Designing a minibinder against a Bacillota DNA glycosylase

The target, a DNA glycosylase/AP lyase H2TH DNA-binding domain-containing protein from Bacillota, had this sequence: MLDKARSKIDPLSDKFDFEYFKSLYSEEEKKISIKEFLATKQRIPGLGNGVLQDILFIAKIHPRRKMGTLSKEEFFALYTCVKNTLKEMTDKGGRDTEKDLFGNNGGYCTKLSAKTINDPCKVCEGNIIKEAYMGGNIYYCPNCQKK

The starting binder was 64 residues long: VPRRYTEAEVERRADELAERFRREGVSPEEIERRAQNLEARFRFENERYREQRRLFEAYERKNQ

In silico complex, binder last:
Amino acid sequence: MLDKARSKIDPLSDKFDFEYFKSLYSEEEKKISIKEFLATKQRIPGLGNGVLQDILFIAKIHPRRKMGTLSKEEFFALYTCVKNTLKEMTDKGGRDTEKDLFGNNGGYCTKLSAKTINDPCKVCEGNIIKEAYMGGNIYYCPNCQKK
Amino acid sequence: VPRRYTEAEVERRADELAERFRREGVSPEEIERRAQNLEARFRFENERYREQRRLFEAYERKNQ
């Protein structure tokens, strides 16, 4: 239908406000995980598997948590974490796990990635968990990120 | 004042960290430094949580 043909709004744009973020979520999404919501159907351009890890760490949400279990406050916090983290990553020239045209790593220091898997959690000093999930790896702190 | 982490939770995690580092042979001075850093990280997380709540409450007021 016509709604499926609409262009998705860039998360760095002022048009990507909380009302727009809410419009991406409906009853159909209640049972899907946060990772699936953020990283599929191109709902949020530029938000892929490598980006979502730190967003969820900052929001303190487990990547397997179901969207329908988020409180209104948690859902709003997810929105702010999406905006703020993507802006920081962009401002710093990308994540430290990716390279630019000249082979230089980005300036954003990832908290949860293949680069940090052997480091203690940046908040609680606990062990980071790496799992295969939905065609990629997820990294999370089980002490900090609630299911 | 709203908090993500209570003082009891922070204290428990600091005690667990200190016990682990004692078993690893870390000096008492370094254990104290690491415990202070841990507490600072939880304080920062509580401040972030309070700011997020303020933003959410402001949004709720404007959209009622």

The site on the target had a helical part, including F18, E19, I58, A59 and the stretch from K72 to C81, and a loop part, including K60, K122 to E125, N143 and C144. The binder met it with an N-terminal loop and two helices. Nothing was measured in a lab: all structures and outcomes here were computed. Each step mutated the binder and was compared with the current lead, the best design up to that point.

Step 1. With R20→W, R41→E and Y49→K, computed binding went down sharply. In the starting binder, R20 hydrogen-bonded to the target's E125 backbone, and Y49 only grazed E73. R41, on the second helix, bonded to the backbone of the target's K122 and V123 and formed a salt bridge with E125. The variant could not be placed reliably. Putting a negative charge near E125 may have hurt, but the three effects could not be separated.

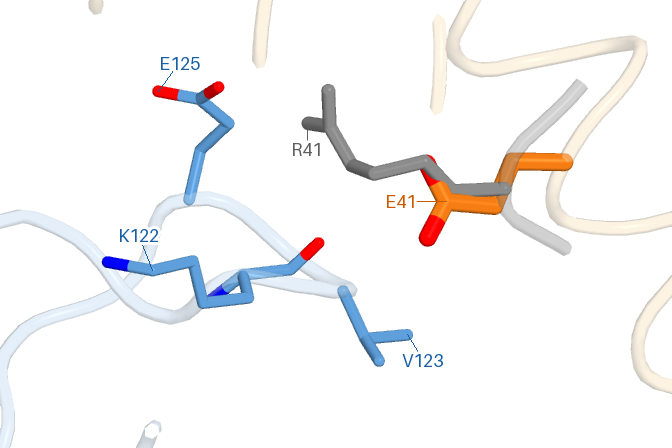
R41→E near the target's K122, V123 and E125, with the variant overlaid on the earlier pose (old side chain gray, new orange, target residues blue). Only one of the repeated predictions is pictured each time, with dashes for its possible hydrogen bonds; some don't hold up in repeat predictions, and the text doesn't count them.

Step 2. R20→K, on the first helix, ranked higher and became the current lead. The arginine's hydrogen bond to the target's E125 backbone disappeared, and the lysine kept the positive charge but found no lasting partner. The contacts did not explain the gain.

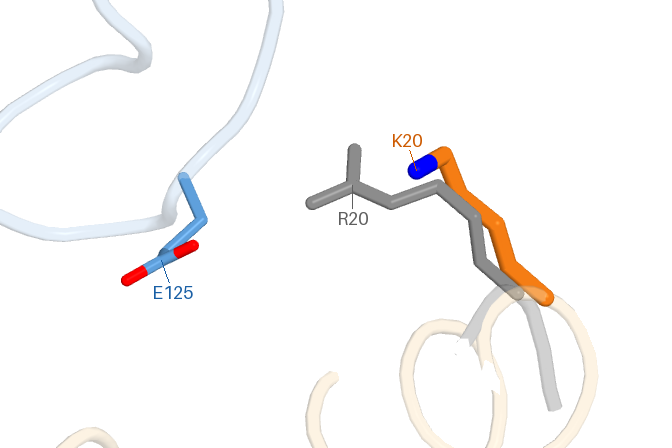
R20→K beside the target's E125.

Step 3. P2→G, Y5→F and Q52→H together raised computed binding, and all three were carried forward. P2 had made no lasting contact, whereas G2 formed a backbone-to-backbone hydrogen bond with the target's A59, and the binder's V1 made another with I58. Glycine has the flexibility and backbone NH that proline lacks, which may have let the loop settle. F5 packed against the target's K60 and C144, which Y5 had only brushed. H52 kept the glutamine's contacts with F76, A77 and T80. No one mutation could be given the credit.

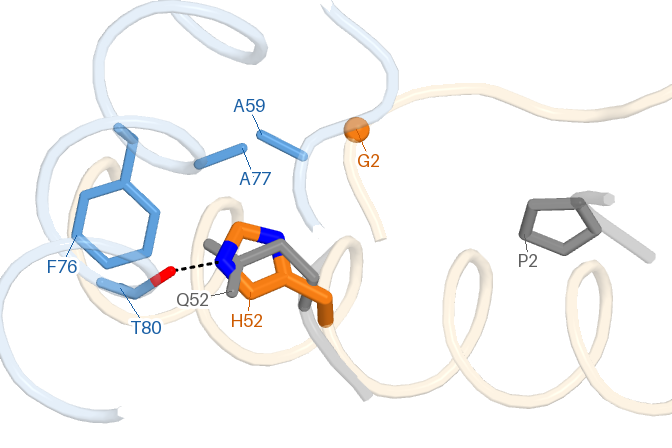
Q52→H and P2→G with the target's A59, F76, A77 and T80.

Step 4. The variant with R3→T, L38→M and Y59→E ranked lower. T3 still lay against the target's K60 and also reached K146, but lost the arginine's hydrogen bond to the C144 backbone. M38 touched C124 as leucine had. Near the end of the second helix, E59 stayed against the target's F18 and F76 but replaced a hydrogen bond to E19 with two negative charges close together. Either the lost bonds or that repulsion could have contributed.

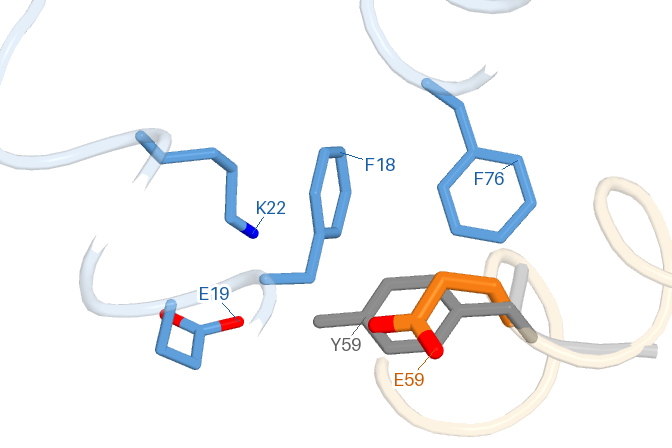
Y59→E among the target's F18, E19, K22 and F76.

Step 5. Computed binding went down with R41→Y alone. The arginine's bonds to the target's K122 and V123 backbone and its salt bridge to E125 were gone, and the tyrosine leaned on K111 and K122 instead. The binder shifted, rearranging its N-terminal contacts. Arginine offers several hydrogen-bond donors and a positive charge, a combination this target loop seemed to favor over an aromatic ring.

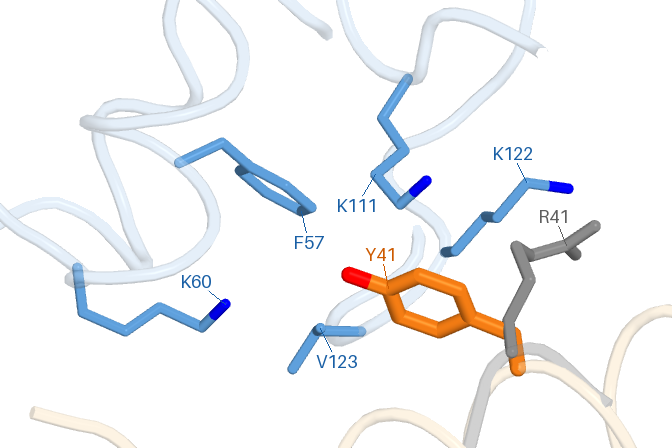
R41→Y with the target's F57, K60, K111, K122 and V123, the old binder overlaid on the new pose.

Step 6. L55→Q left the ranking about where it was and was not adopted. Both side chains only skimmed the target's F76, so this second-helix position was probably too peripheral for a polar replacement to matter much.

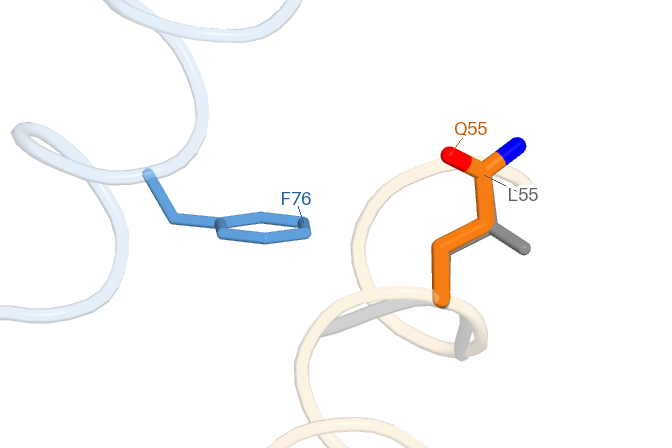
L55→Q next to the target's F76.

Step 7. K20→R, F21→L and F44→A sent computed binding up, giving a new current lead that reversed step 2. The restored R20 just reached the target's E125, L21 gave up the phenylalanine's faint contact with it, and position 44 had no regular partner either way. Elsewhere, the binder's R34 gained a salt bridge with E125, and R13 traded a hydrogen bond to the C124 backbone for one to N143. The benefit may have been indirect, with smaller side chains letting the helices sit differently.

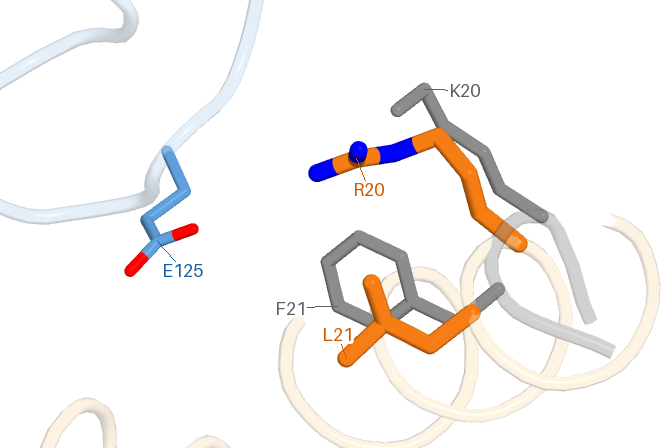
K20→R and F21→L near the target's E125.

Step 8. Combining R3→S, L17→K and L38→A ranked much lower. S3 was left grazing the target's K60 and V123, without the arginine's bonds to the N143 and C144 backbone, and the binder's V1 and G2 lost their backbone pairing. A38 no longer reached C124 or E125. K17, on the first helix, turned leucine's packing against E125 into a salt bridge, but that apparently could not offset the losses.

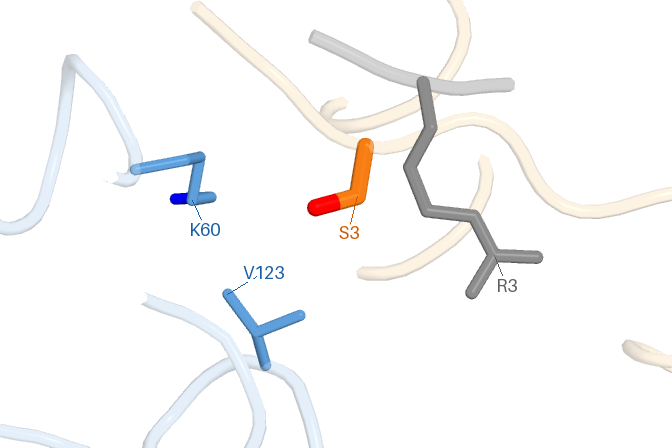
R3→S with the target's K60 and V123, the old binder overlaid on the new pose.

Step 9. L17→G, R41→W and F56→Y brought a large drop in computed binding. G17 lost contact with the target's E125, and glycine also tends to weaken helices. W41 rested on K111, K122 and V123 without the arginine's polar bonds, while Y56 kept E73 and F76 but lost K72. The binder shifted and its N-terminal pairing broke. This resembled step 5, though position 41 need not have caused the whole drop.

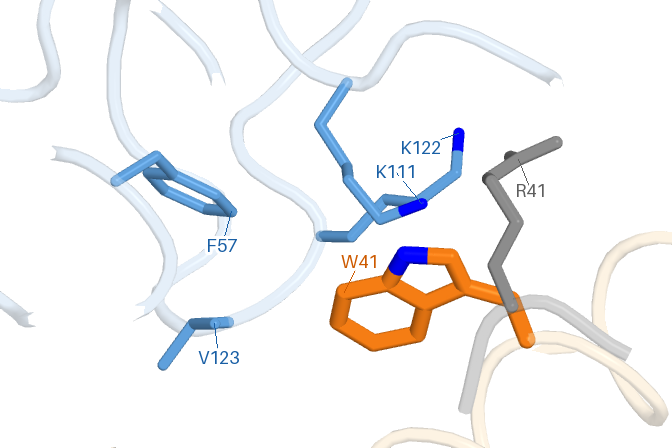
R41→W with the target's F57, K111, K122 and V123, the old binder overlaid on the new pose.

Step 10. H52→N ranked lower. Midway along the second helix, the histidine had packed against the target's F76, A77 and T80 and hydrogen-bonded to T80. Asparagine kept only A77 and bonded to the E73 backbone instead, and the distant V1 and G2 pairing was lost too. Since the earlier glutamine had also reached T80, asparagine was probably too short to span this patch.

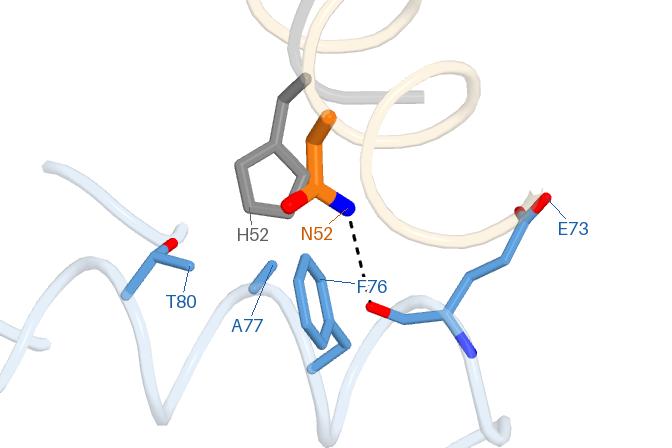
H52→N with the target's E73, F76, A77 and T80.

Step 11. After R13→L, computed binding was essentially unchanged, and the current lead kept its arginine. Leucine still touched the target's N143 but gave up the hydrogen bond to it and the packing on C124. Those first-helix contacts evidently added little that leucine could not make up for.

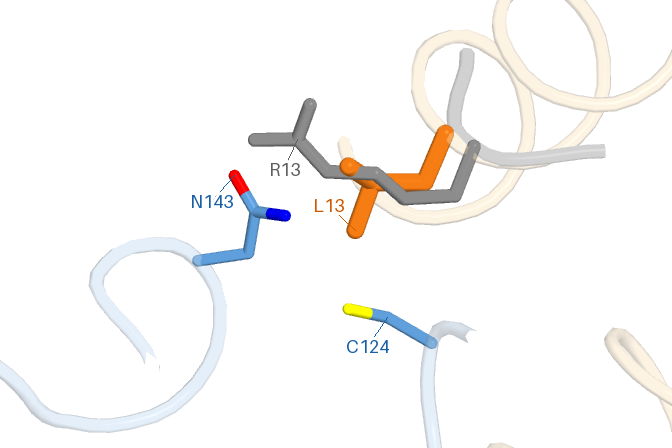
R13→L beside the target's C124 and N143.

Step 12. R3→L lowered computed binding. Leucine preserved the packing against the target's K60, but its side chain could not replace the hydrogen bonds to the N143 and C144 backbone. Threonine and serine had also lacked these bonds, and this single mutation suggested that the arginine's polar tip mattered beyond its bulk.

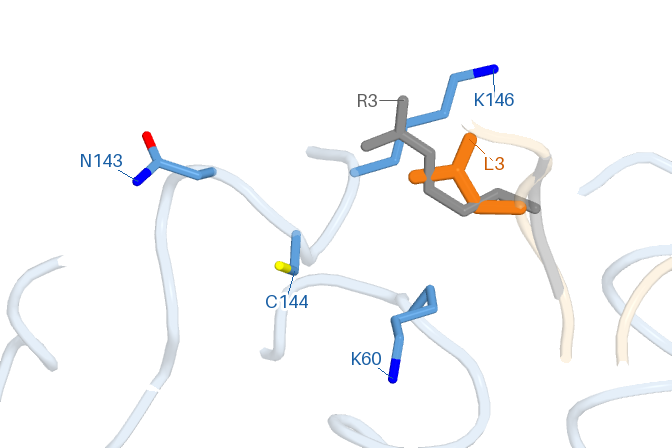
R3→L with the target's K60, N143, C144 and K146.

Step 13. The design carrying G2→L, E45→Q and F56→V ranked far lower. In the current lead, G2 paired with the target's A59 backbone, E45 formed a salt bridge with K60 and touched V123, and F56 covered K72, E73 and F76. No dependable pose emerged for the variant. Crowding in the loop, a lost charge and a smaller hydrophobic side chain were all possible causes.

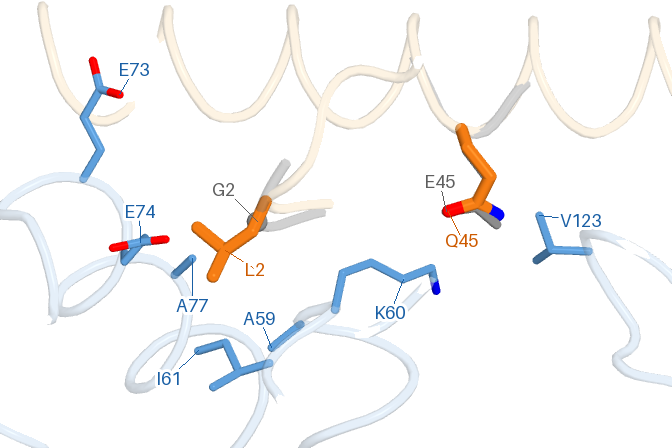
G2→L and E45→Q with the target's A59, K60, I61, E73, E74, A77 and V123.

Step 14. Under L38→Y, R53→M and L55→F, computed binding fell steeply. Y38 kept leucine's packing on the target's C124 and E125 and added a bond to the C124 backbone. M53 stayed against E73, though without a positive charge, and F55 met F76 more fully than leucine had. Meanwhile the binder's L17 left E125, and Y49 lost its hydrogen bond to E73. The larger rings may have displaced their neighbors, but the contacts did not clearly explain so large a fall.

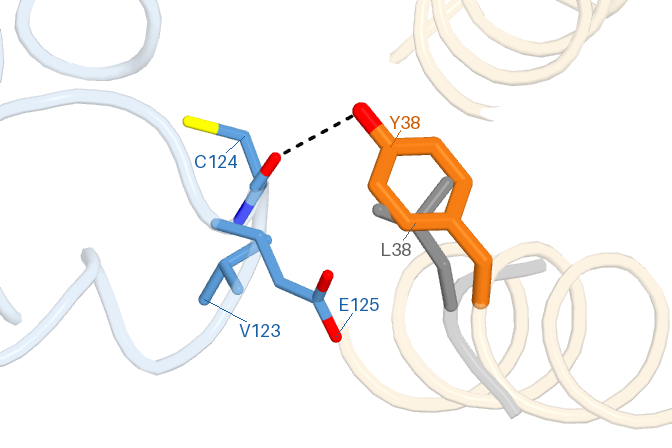
L38→Y with the target's V123, C124 and E125.

Step 15. F5→M, E9→M and L17→F ranked far below the current lead. M5 lost the ring's packing against the target's K60 and C144, M9 lost a marginal contact with N143, and F17 touched E125 as leucine had. The binder's V1 switched partners from I58 to A59, and R3 lost K60 and its bond to N143. F5 may have been bracing the loop, though it was never mutated alone.

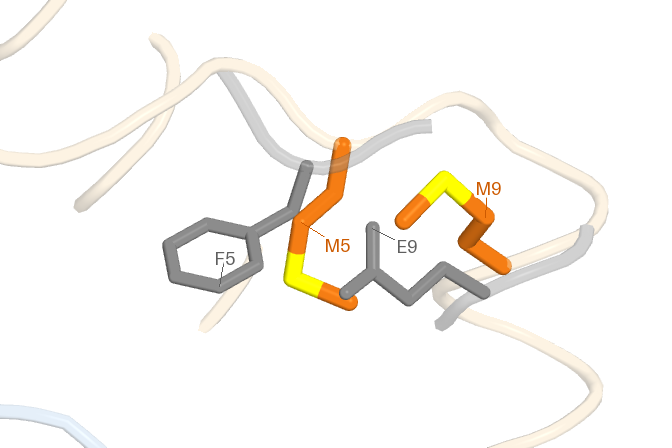
F5→M and E9→M, the old binder overlaid on the new pose, with no target residue close enough to draw.

Step 16. E7→R made no appreciable difference to computed binding and was not kept. Neither residue at this first-helix position held a contact with the target, which probably explained why reversing the charge was tolerated.

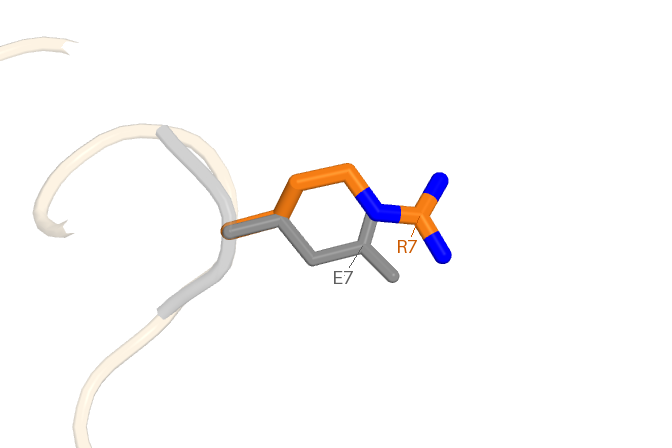
E7→R, with no target residue close enough to draw.

The best design overall came from step 7. It differed from the start by P2→G, Y5→F, F21→L, F44→A and Q52→H, ranked far higher, and had a confidently predicted interface.

Its sequence was: VGRRFTEAEVERRADELAERLRREGVSPEEIERRAQNLEARFRAENERYREHRRLFEAYERKNQ

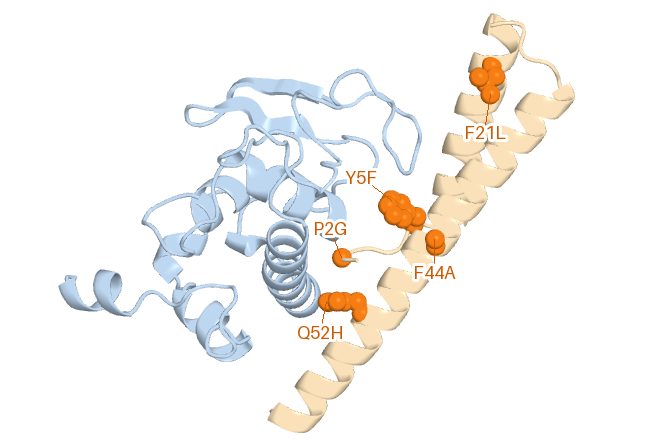
The final complex, with the target pale blue, the binder pale orange and the side chains that differ from the start as orange spheres.

The predictions favored a binder that held both parts of the site. At the target's loops, the clearest preferences were for long, positive hydrogen-bond donors: R41 for the K122 and V123 backbone and the charge of E125, and R3 for the N143 and C144 backbone. On the helical side, position 52 did best with enough reach to pack on F76 and bond to T80, as histidine and glutamine did. Single mutations supported each of these three positions.

With less direct evidence, the predictions also favored a flexible N-terminus, with V1 and G2 paired to the target's I58 and A59, and F5 and the acidic E45 against K60. The binder's L17, L38 and F42 packed along the target's V123 to E125, while the aromatic F56 and Y59 covered F76 and its surroundings. Binder positions 7, 13 and 55 each tolerated a substitution. The changes to avoid were tyrosine at 41, leucine at 3 and asparagine at 52, and more tentatively any other loss of those two arginines, an acid facing the target's E19 or E125, or a mutation that loosened the N-terminal pairing.